Engineer: The target is a Rieske domain-containing protein from Alphaproteobacteria, possibly just one domain of it. The site is mostly loops, and the binder is a nanobody.

Target: MSDTAADGGWVPTLPVEEIDSEFPSMVTADGVEMVLCRSDGGFFALGNICSHAYARLSDGHTEGNQVFCPIHMGSFDIRTGEAIASPCYEPIATYPTRVDGGIVFVCPVANPPKS

Starting binder: QVQLQESGGGLVQAGGSLRLSCAKSGRTDGLLSSGWFRQAPGKEREFVAAIDRFGGETNYADSVKGRFTILRDKGMNTAYLQMNSLEPEDTAVYYCAAGDYLERRGKAKIFWGQGTQVTVSS

The two are predicted to dock like this:
């Protein structure tokens, strides 16, 4: 019986039915705080901290393919992490996701940045 | 929940100025931020300016920096957008926005007004 979260780098997070299409969830994998977003049947993990380090994207909402910070009104594309609305100039990290057995898994090693 | 009403839009010549107002009503005790977005025909809605309720920090889109100023009433029930040195490219429907707390979930959401037309003629 080997069911550790670190096996192969994939960490189990939430059942798919617990992830809302409008209000994303905070998850933590290997000490990495992420926001887990749902859009059009897909699941996307991004870093949870907005531009000023004291605002969590998990406290906000998603609209289409954007997650919004309600304090600064900045937004990021949930698929790429690119900042869409100013004042968010720097992209936010994205993390691999997969679904297995109705559970969303994340890899806490960020996807390569866009060149 | 909060309700938003814009006013002050209209037709103005290039180089002119216009001030938009956004009155907030309904439940406002969870208000976190006020802002303005705009949408030209056939384009996506884009960020213009925002001001938070905590320190009054302001943020602007690069395209409007130095020309537009977001202001708020001391009571935080009215936000303004002062638009100076207007250009034809500023023509759009301008939407007031508010970041407001939803009591039920410990979450916040952006609420939108109905929009006000600004048209800048050359």
């Amino acid at each position: 019986m080997s069911d550790t979260a670190a096996d192969g780098g994939w960490v189990p997070t939430l059942p798919v039915e617990e992830i809302d299409s409008e209000f994303p969830s905070m998850v933590t994998a290997d000490g990495v705080e992420m926001v887990l977003c749902r859009s059009d049947g897909g699941f996307f993990a991004l870093g949870n901290i907005c531009s000023h380090a004291y605002a969590r994207l998990s406290d906000g909402h998603t609209e289409g393919n954007q997650v919004f910070c309600p304090i600064h009104m900045g937004s990021f594309d949930i698929r790429t992490g690119e900042a869409i609305a100013s004042p968010c100039y720097e992209p936010i990290a994205t993390y691999p996701t997969r679904v297995d057995g109705g559970i969303v898994f994340v890899c806490p090693v960020a996807n390569p940045p866009k060149s | 929940q909060v309700q938003l009403q814009e006013s002050g839009g209209g037709l103005v010549q290039a180089g002119g100025s216009l001030r938009l107002s956004c009155a907030k009503s309904g439940r406002t005790d969870g208000l976190l931020s006020s802002g303005w977005f705009r949408q030209a025909p056939g384009k996506e809605r884009e960020f213009v300016a925002a001001i938070d309720r905590f320190g009054g920090e302001t943020n602007y889109a690069d395209s409007v920096k130095g020309r537009f100023t977001i202001l708020r009433d001391k009571g935080m029930n009215t936000a303004y957008l002062q638009m100076n040195s207007l250009e034809p490219e500023d023509t759009a429907v301008y939407y007031c926005a508010a970041g407001d707390y939803l009591e039920r979930r410990g979450k916040a959401k952006i609420f939108w007004g109905q929009g006000t037309q600004v048209t800048v003629s050359s």

Analyst: Every structure and binding change here is computed, not measured. Swaps are all in the binder, each made on the incumbent, the best design so far. Numbering runs sequentially along each chain, without an antibody scheme.

Engineer: Does lysine 107 to asparagine, in CDR3, give a better predicted binder?

Analyst: No, predicted comparable, so lysine stays. Both residues contact the target's Phe23, Asp59 and Ser58. A hydrogen bond moves from the target backbone at Pro24 to Gly60, apparently an even trade.

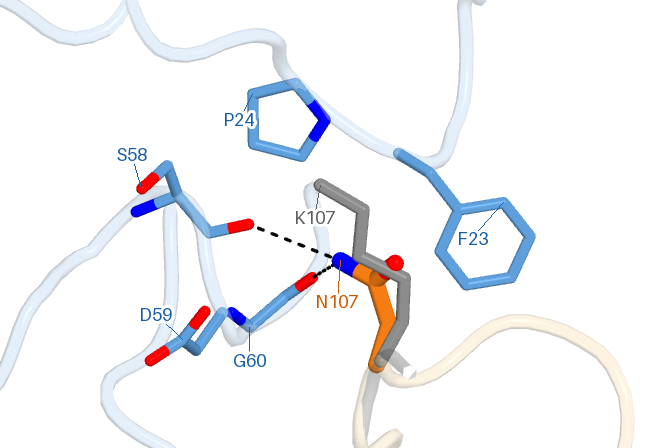
Lysine 107 (gray) to asparagine (orange), with target Phe23, Pro24, Ser58, Asp59 and Gly60 in blue. Dashes in these pictures mark polar contacts in a single prediction; the discussion ignores those that don't recur across predictions.

Engineer: Which way would glycine 35 to leucine in CDR1, with alanine 108 to histidine in CDR3, move binding?

Analyst: Sharply downward in the prediction, so neither is kept. Gly35 grazes target Met73, while Ala108 pairs backbones with target Asp59 and rests on Pro70. The variant cannot be placed reliably, and this round cannot separate the swaps.

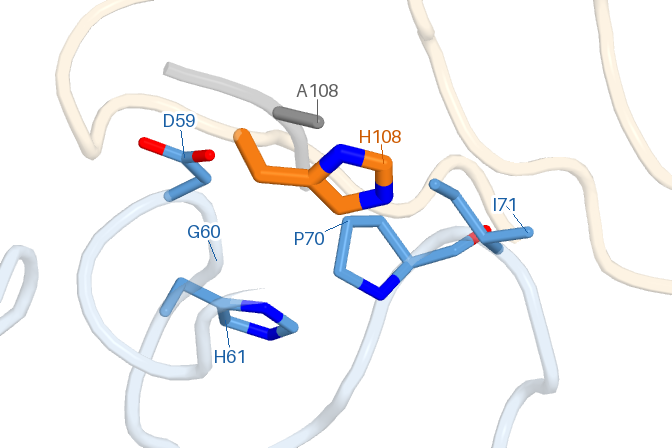
Alanine 108 to histidine, overlaid on the earlier pose near target Asp59, His61 and Pro70.

Engineer: Is serine 33 to tyrosine, in CDR1, expected to bind less well?

Analyst: Yes, predicted far worse. Serine hydrogen-bonds to the target's Pro70 backbone and nestles against Ile71 and Met73. Tyrosine leaves the binding arrangement uncertain, probably because its ring lacks room.

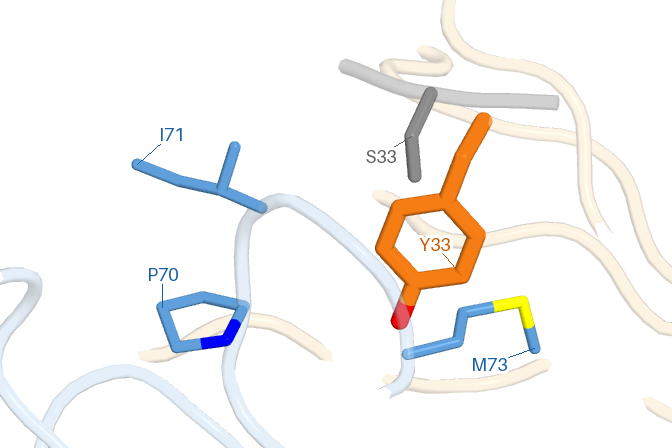
Serine 33 to tyrosine, with target Pro70, Ile71 and Met73.

Engineer: Is glycine 99 to serine, in CDR3, a predicted improvement?

Analyst: Yes, predicted better, and it becomes the incumbent. Glycine only brushes target Pro70 and Met73. Serine hydrogen-bonds to the Pro70 backbone and lies against Met73, plausibly anchoring the loop with little added bulk. Binder Phe37 also gains contact with target Phe68, and binder Lys109 with target Phe23.

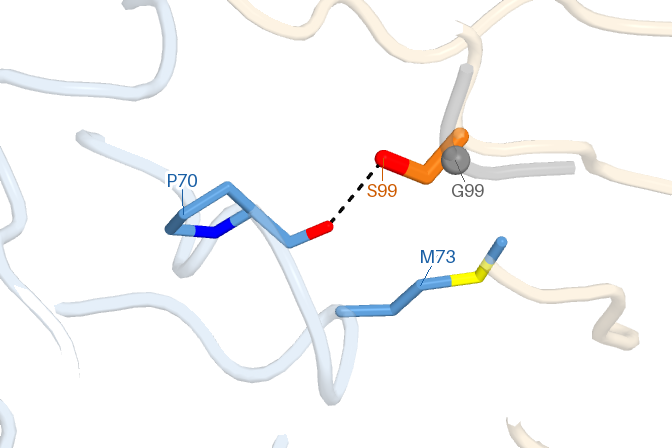
Glycine 99 to serine, with target Pro70 and Met73.

Engineer: Where would aspartate 52 to tyrosine in CDR2, plus serine 99 to proline, take binding?

Analyst: Far downward, as modelled, so both are dropped. Asp52 skims target Ile71, and Ser99 bonds to target Pro70; the variant has no dependable placement. Proline might distort the loop, or tyrosine might crowd the interface.

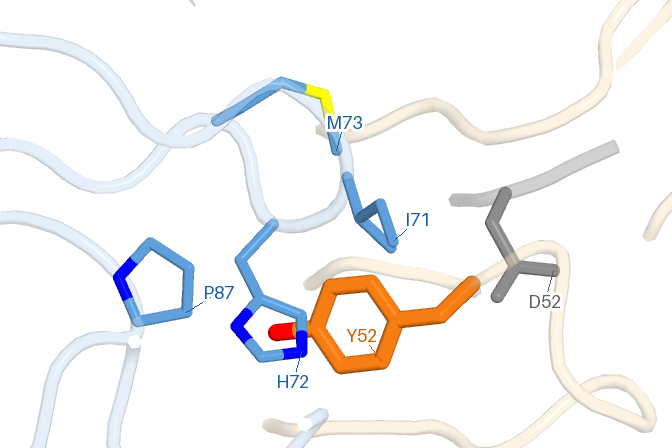
Aspartate 52 to tyrosine, with target Ile71, His72, Met73 and Pro87.

Engineer: Does serine 33 to tryptophan weaken predicted binding?

Analyst: Yes, greatly. The incumbent's serine hydrogen-bonds to the target's Ile71 backbone, whereas tryptophan yields no convincing complex. As with tyrosine, the space seems too tight for a ring.

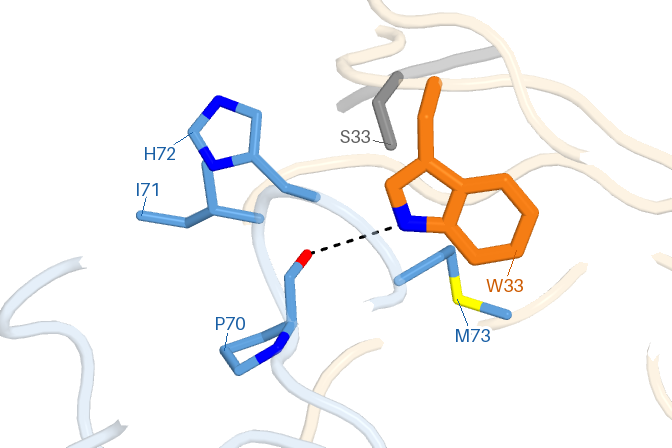
Serine 33 to tryptophan, with target Pro70, Ile71, His72 and Met73.

Engineer: Is phenylalanine 54 to isoleucine, in CDR2, predicted to bind better?

Analyst: No, predicted comparable, and phenylalanine stays. Its ring hardly reaches target Ile71, and isoleucine makes no lasting contact, suggesting this position contributes little.

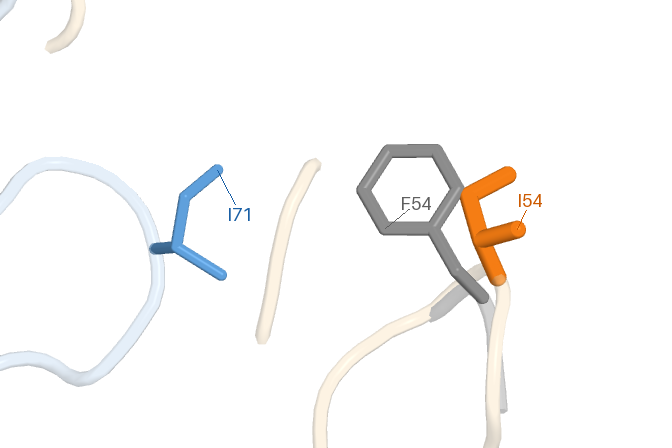
Phenylalanine 54 to isoleucine, with target Ile71.

Engineer: In what direction, if any, would alanine 108 to tyrosine move binding?

Analyst: Upward, by prediction, giving a new incumbent. Tyrosine keeps the backbone pairing with target Asp59 and adds one with His61. It still sits against target Pro70, and an aromatic ring may cover that proline better than a methyl group does.

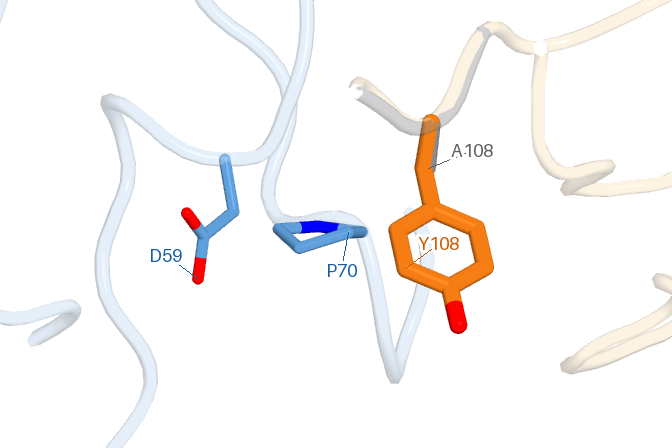
Alanine 108 to tyrosine, with target Asp59 and Pro70.

Engineer: Does serine 34 to leucine in CDR1, with tyrosine 108 to phenylalanine, bind less well?

Analyst: No, about as well in the prediction, so the incumbent stands. Residue 34 stays marginal to target Met73. Phenylalanine holds target Asp59 and Pro70 but loses the His61 bond. Elsewhere, binder Ser99 and Trp112 pick up target Met73 and Glu63 respectively, while binder Lys109 loses packing against target Glu22. The tyrosine hydroxyl looks dispensable, though the paired swap clouds that.

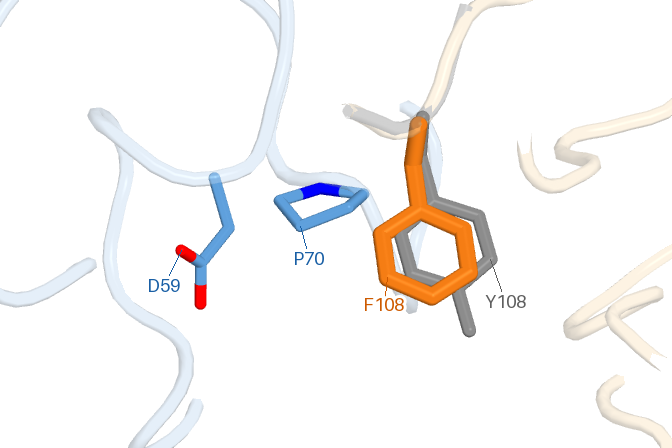
Tyrosine 108 to phenylalanine, with target Asp59 and Pro70.

Engineer: Does arginine 105 to lysine, in CDR3, make a better predicted binder?

Analyst: No, predicted comparable, so it is not adopted. Contact with target Phe23 survives, but the salt bridge to target Asp20 goes, as does packing of binder Phe47 and Lys109 against target Ser86 and Glu22. That bridge seems to matter little.

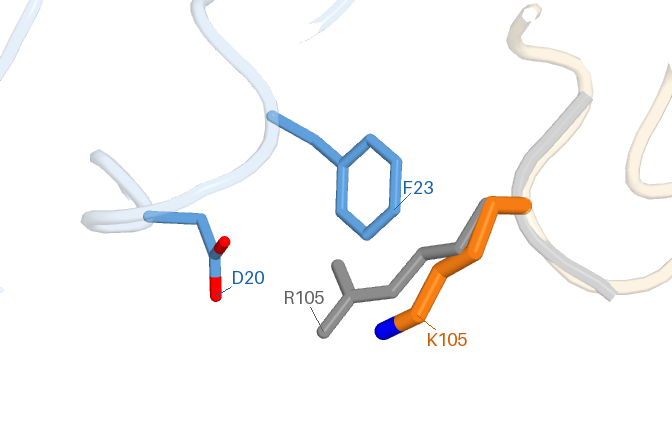
Arginine 105 to lysine, with target Asp20 and Phe23.

Engineer: Which way would serine 34 to threonine shift binding?

Analyst: Predicted binding stays put, and so does the incumbent. Either residue only grazes target Met73. Binder Ser33 gains contact with that methionine, without evident benefit.

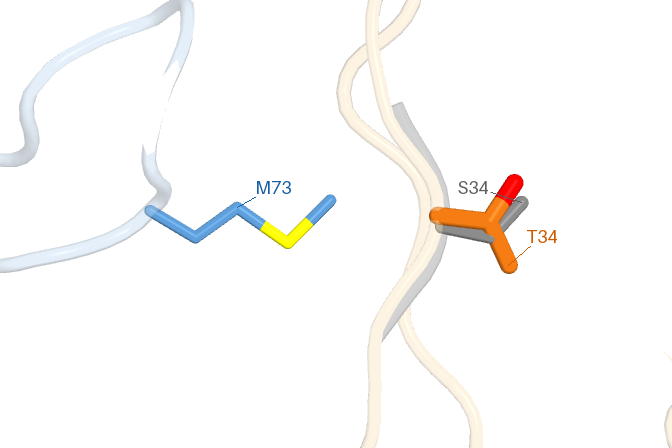
Serine 34 to threonine, with target Met73.

Engineer: Is leucine 102 to glutamate, in CDR3, expected to bind less well?

Analyst: Yes, predicted much worse. Leucine lies against target Phe23, which glutamate scarcely reaches. A carboxylate is probably a poor substitute for a hydrophobic side chain beside that ring.

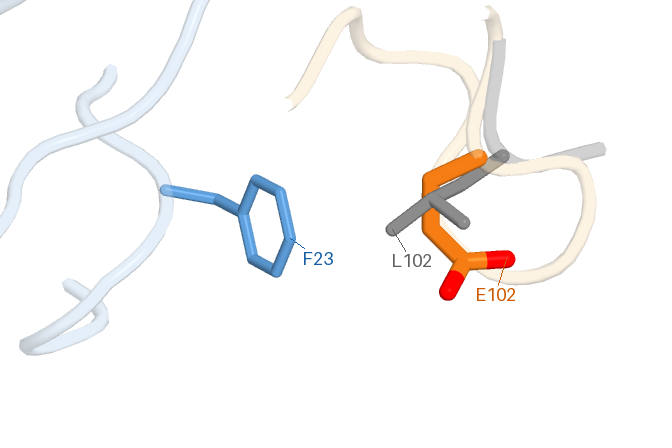
Leucine 102 to glutamate, with target Phe23.

Engineer: Is leucine 32 to phenylalanine, in CDR1, predicted to be better?

Analyst: No, predicted worse. Leucine touches target Pro70 and Ile71, phenylalanine only Ile71. A flat ring may fit less comfortably than an aliphatic chain, but the contacts alone do not settle why.

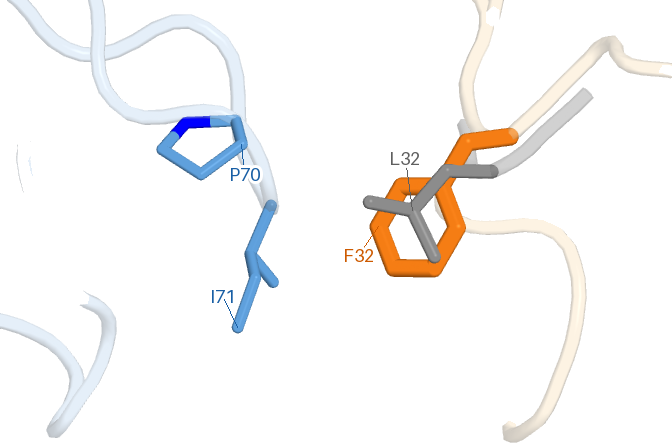
Leucine 32 to phenylalanine, with target Pro70 and Ile71.

Engineer: How would glycine 35 to leucine alone move binding?

Analyst: Steeply downward, as computed. Glycine sits just within reach of target Met73, and leucine leaves no trustworthy complex, probably through crowding. This swap could account for the earlier paired loss, so histidine's own effect at 108 remains unknown.

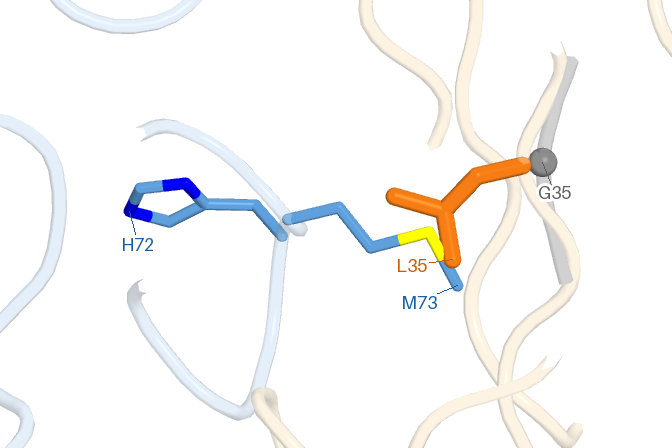
Glycine 35 to leucine, overlaid on the earlier pose near target His72 and Met73.

Engineer: Does alanine 98 to threonine with serine 99 to arginine, both in CDR3, lower predicted binding?

Analyst: Yes, by a lot. Residue 98 still just brushes target Met73. Arginine lies against target Pro70 and Ile71 and bonds to both backbones, but binder Leu32 loses those two residues, and binder Ser33 its bond to Ile71. Arginine may displace CDR1, though threonine could share the blame.

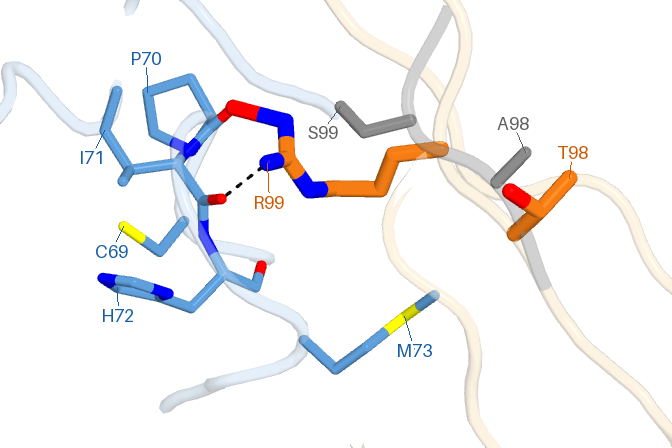
Serine 99 to arginine and alanine 98 to threonine, with target Pro70, Ile71 and Met73.

Engineer: Is leucine 32 to isoleucine, with arginine 105 to valine, predicted to bind better?

Analyst: Yes, predicted better, and both enter the incumbent. Isoleucine keeps target Ile71 but loses Pro70. Valine keeps target Phe23 without the Asp20 salt bridge, and binder Phe37 loses target Phe68. These losses do not explain the gain. Compact branched side chains might fit better, but neither swap can be credited separately.

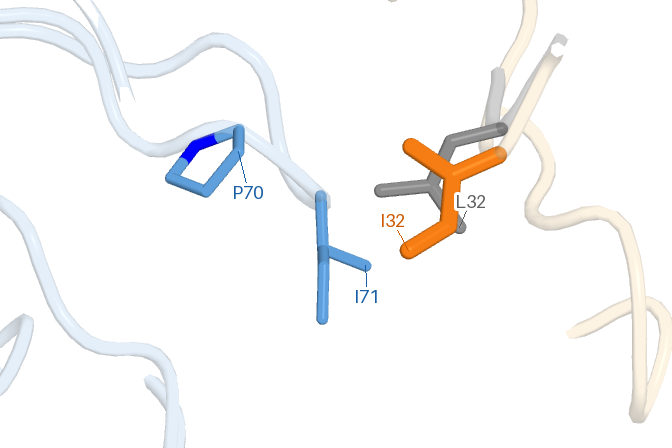
Leucine 32 to isoleucine, with target Pro70 and Ile71.

Engineer: In what direction would isoleucine 110 to aspartate, in CDR3, move binding?

Analyst: Far downward in this round's prediction. Isoleucine nests among target His61, Phe68 and Met73, while the aspartate variant has no reliable placement. Burying a charge in that largely nonpolar patch is probably costly.

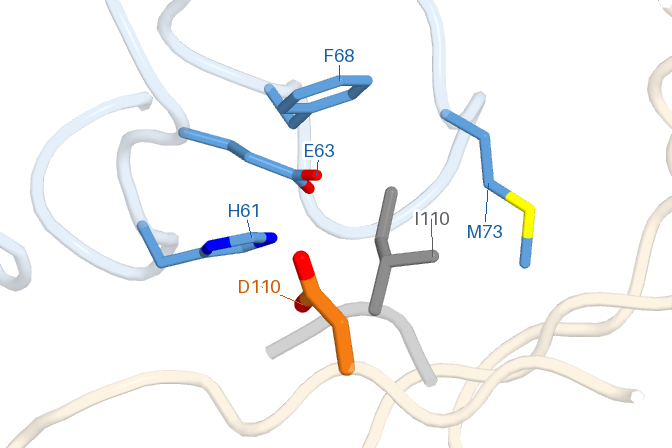
Isoleucine 110 to aspartate, overlaid on the earlier pose near target His61, Glu63, Phe68 and Met73.

Engineer: Which design comes out best overall?

Analyst: The one carrying glycine 99 to serine, alanine 108 to tyrosine, leucine 32 to isoleucine and arginine 105 to valine. It is predicted to bind far better than the start, with a confidently modelled interface.

Its sequence: QVQLQESGGGLVQAGGSLRLSCAKSGRTDGLISSGWFRQAPGKEREFVAAIDRFGGETNYADSVKGRFTILRDKGMNTAYLQMNSLEPEDTAVYYCAASDYLERVGKYKIFWGQGTQVTVSS

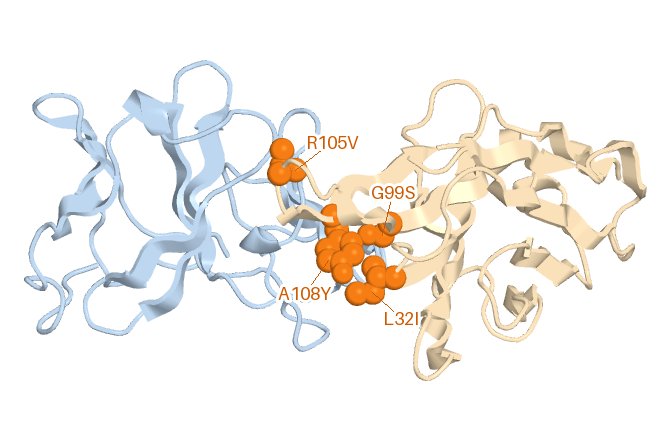
The final complex, with the target pale blue, the binder pale orange and the changed side chains as orange spheres.

Engineer: What does this target want from a binder?

Analyst: The predictions favor nonpolar cover combined with hydrogen bonds to the target's backbone. Binder Ile110 covers target His61, Phe68 and Met73; binder Leu102 and Val105 meet target Phe23; and the binder's aliphatic Ile32 meets target Ile71. Small serines at binder positions 33 and 99 bond to the target backbone around Pro70. An aromatic residue at binder 108 rests on that proline while pairing backbones with target Asp59.

The modelled framework also takes part, though no swap tests it: binder Phe37, Arg45, Phe47 and Asp62 meet target Met73, Glu63, Pro87 and Tyr89 respectively. Binder positions 34, 54 and 107 tolerate the swaps tried.

In the binder, the predictions argue against bulk at 33 and 35, phenylalanine at 32, and negative charge at 102 or 110. Proline and arginine at 99 also look risky, though each appears only alongside another swap.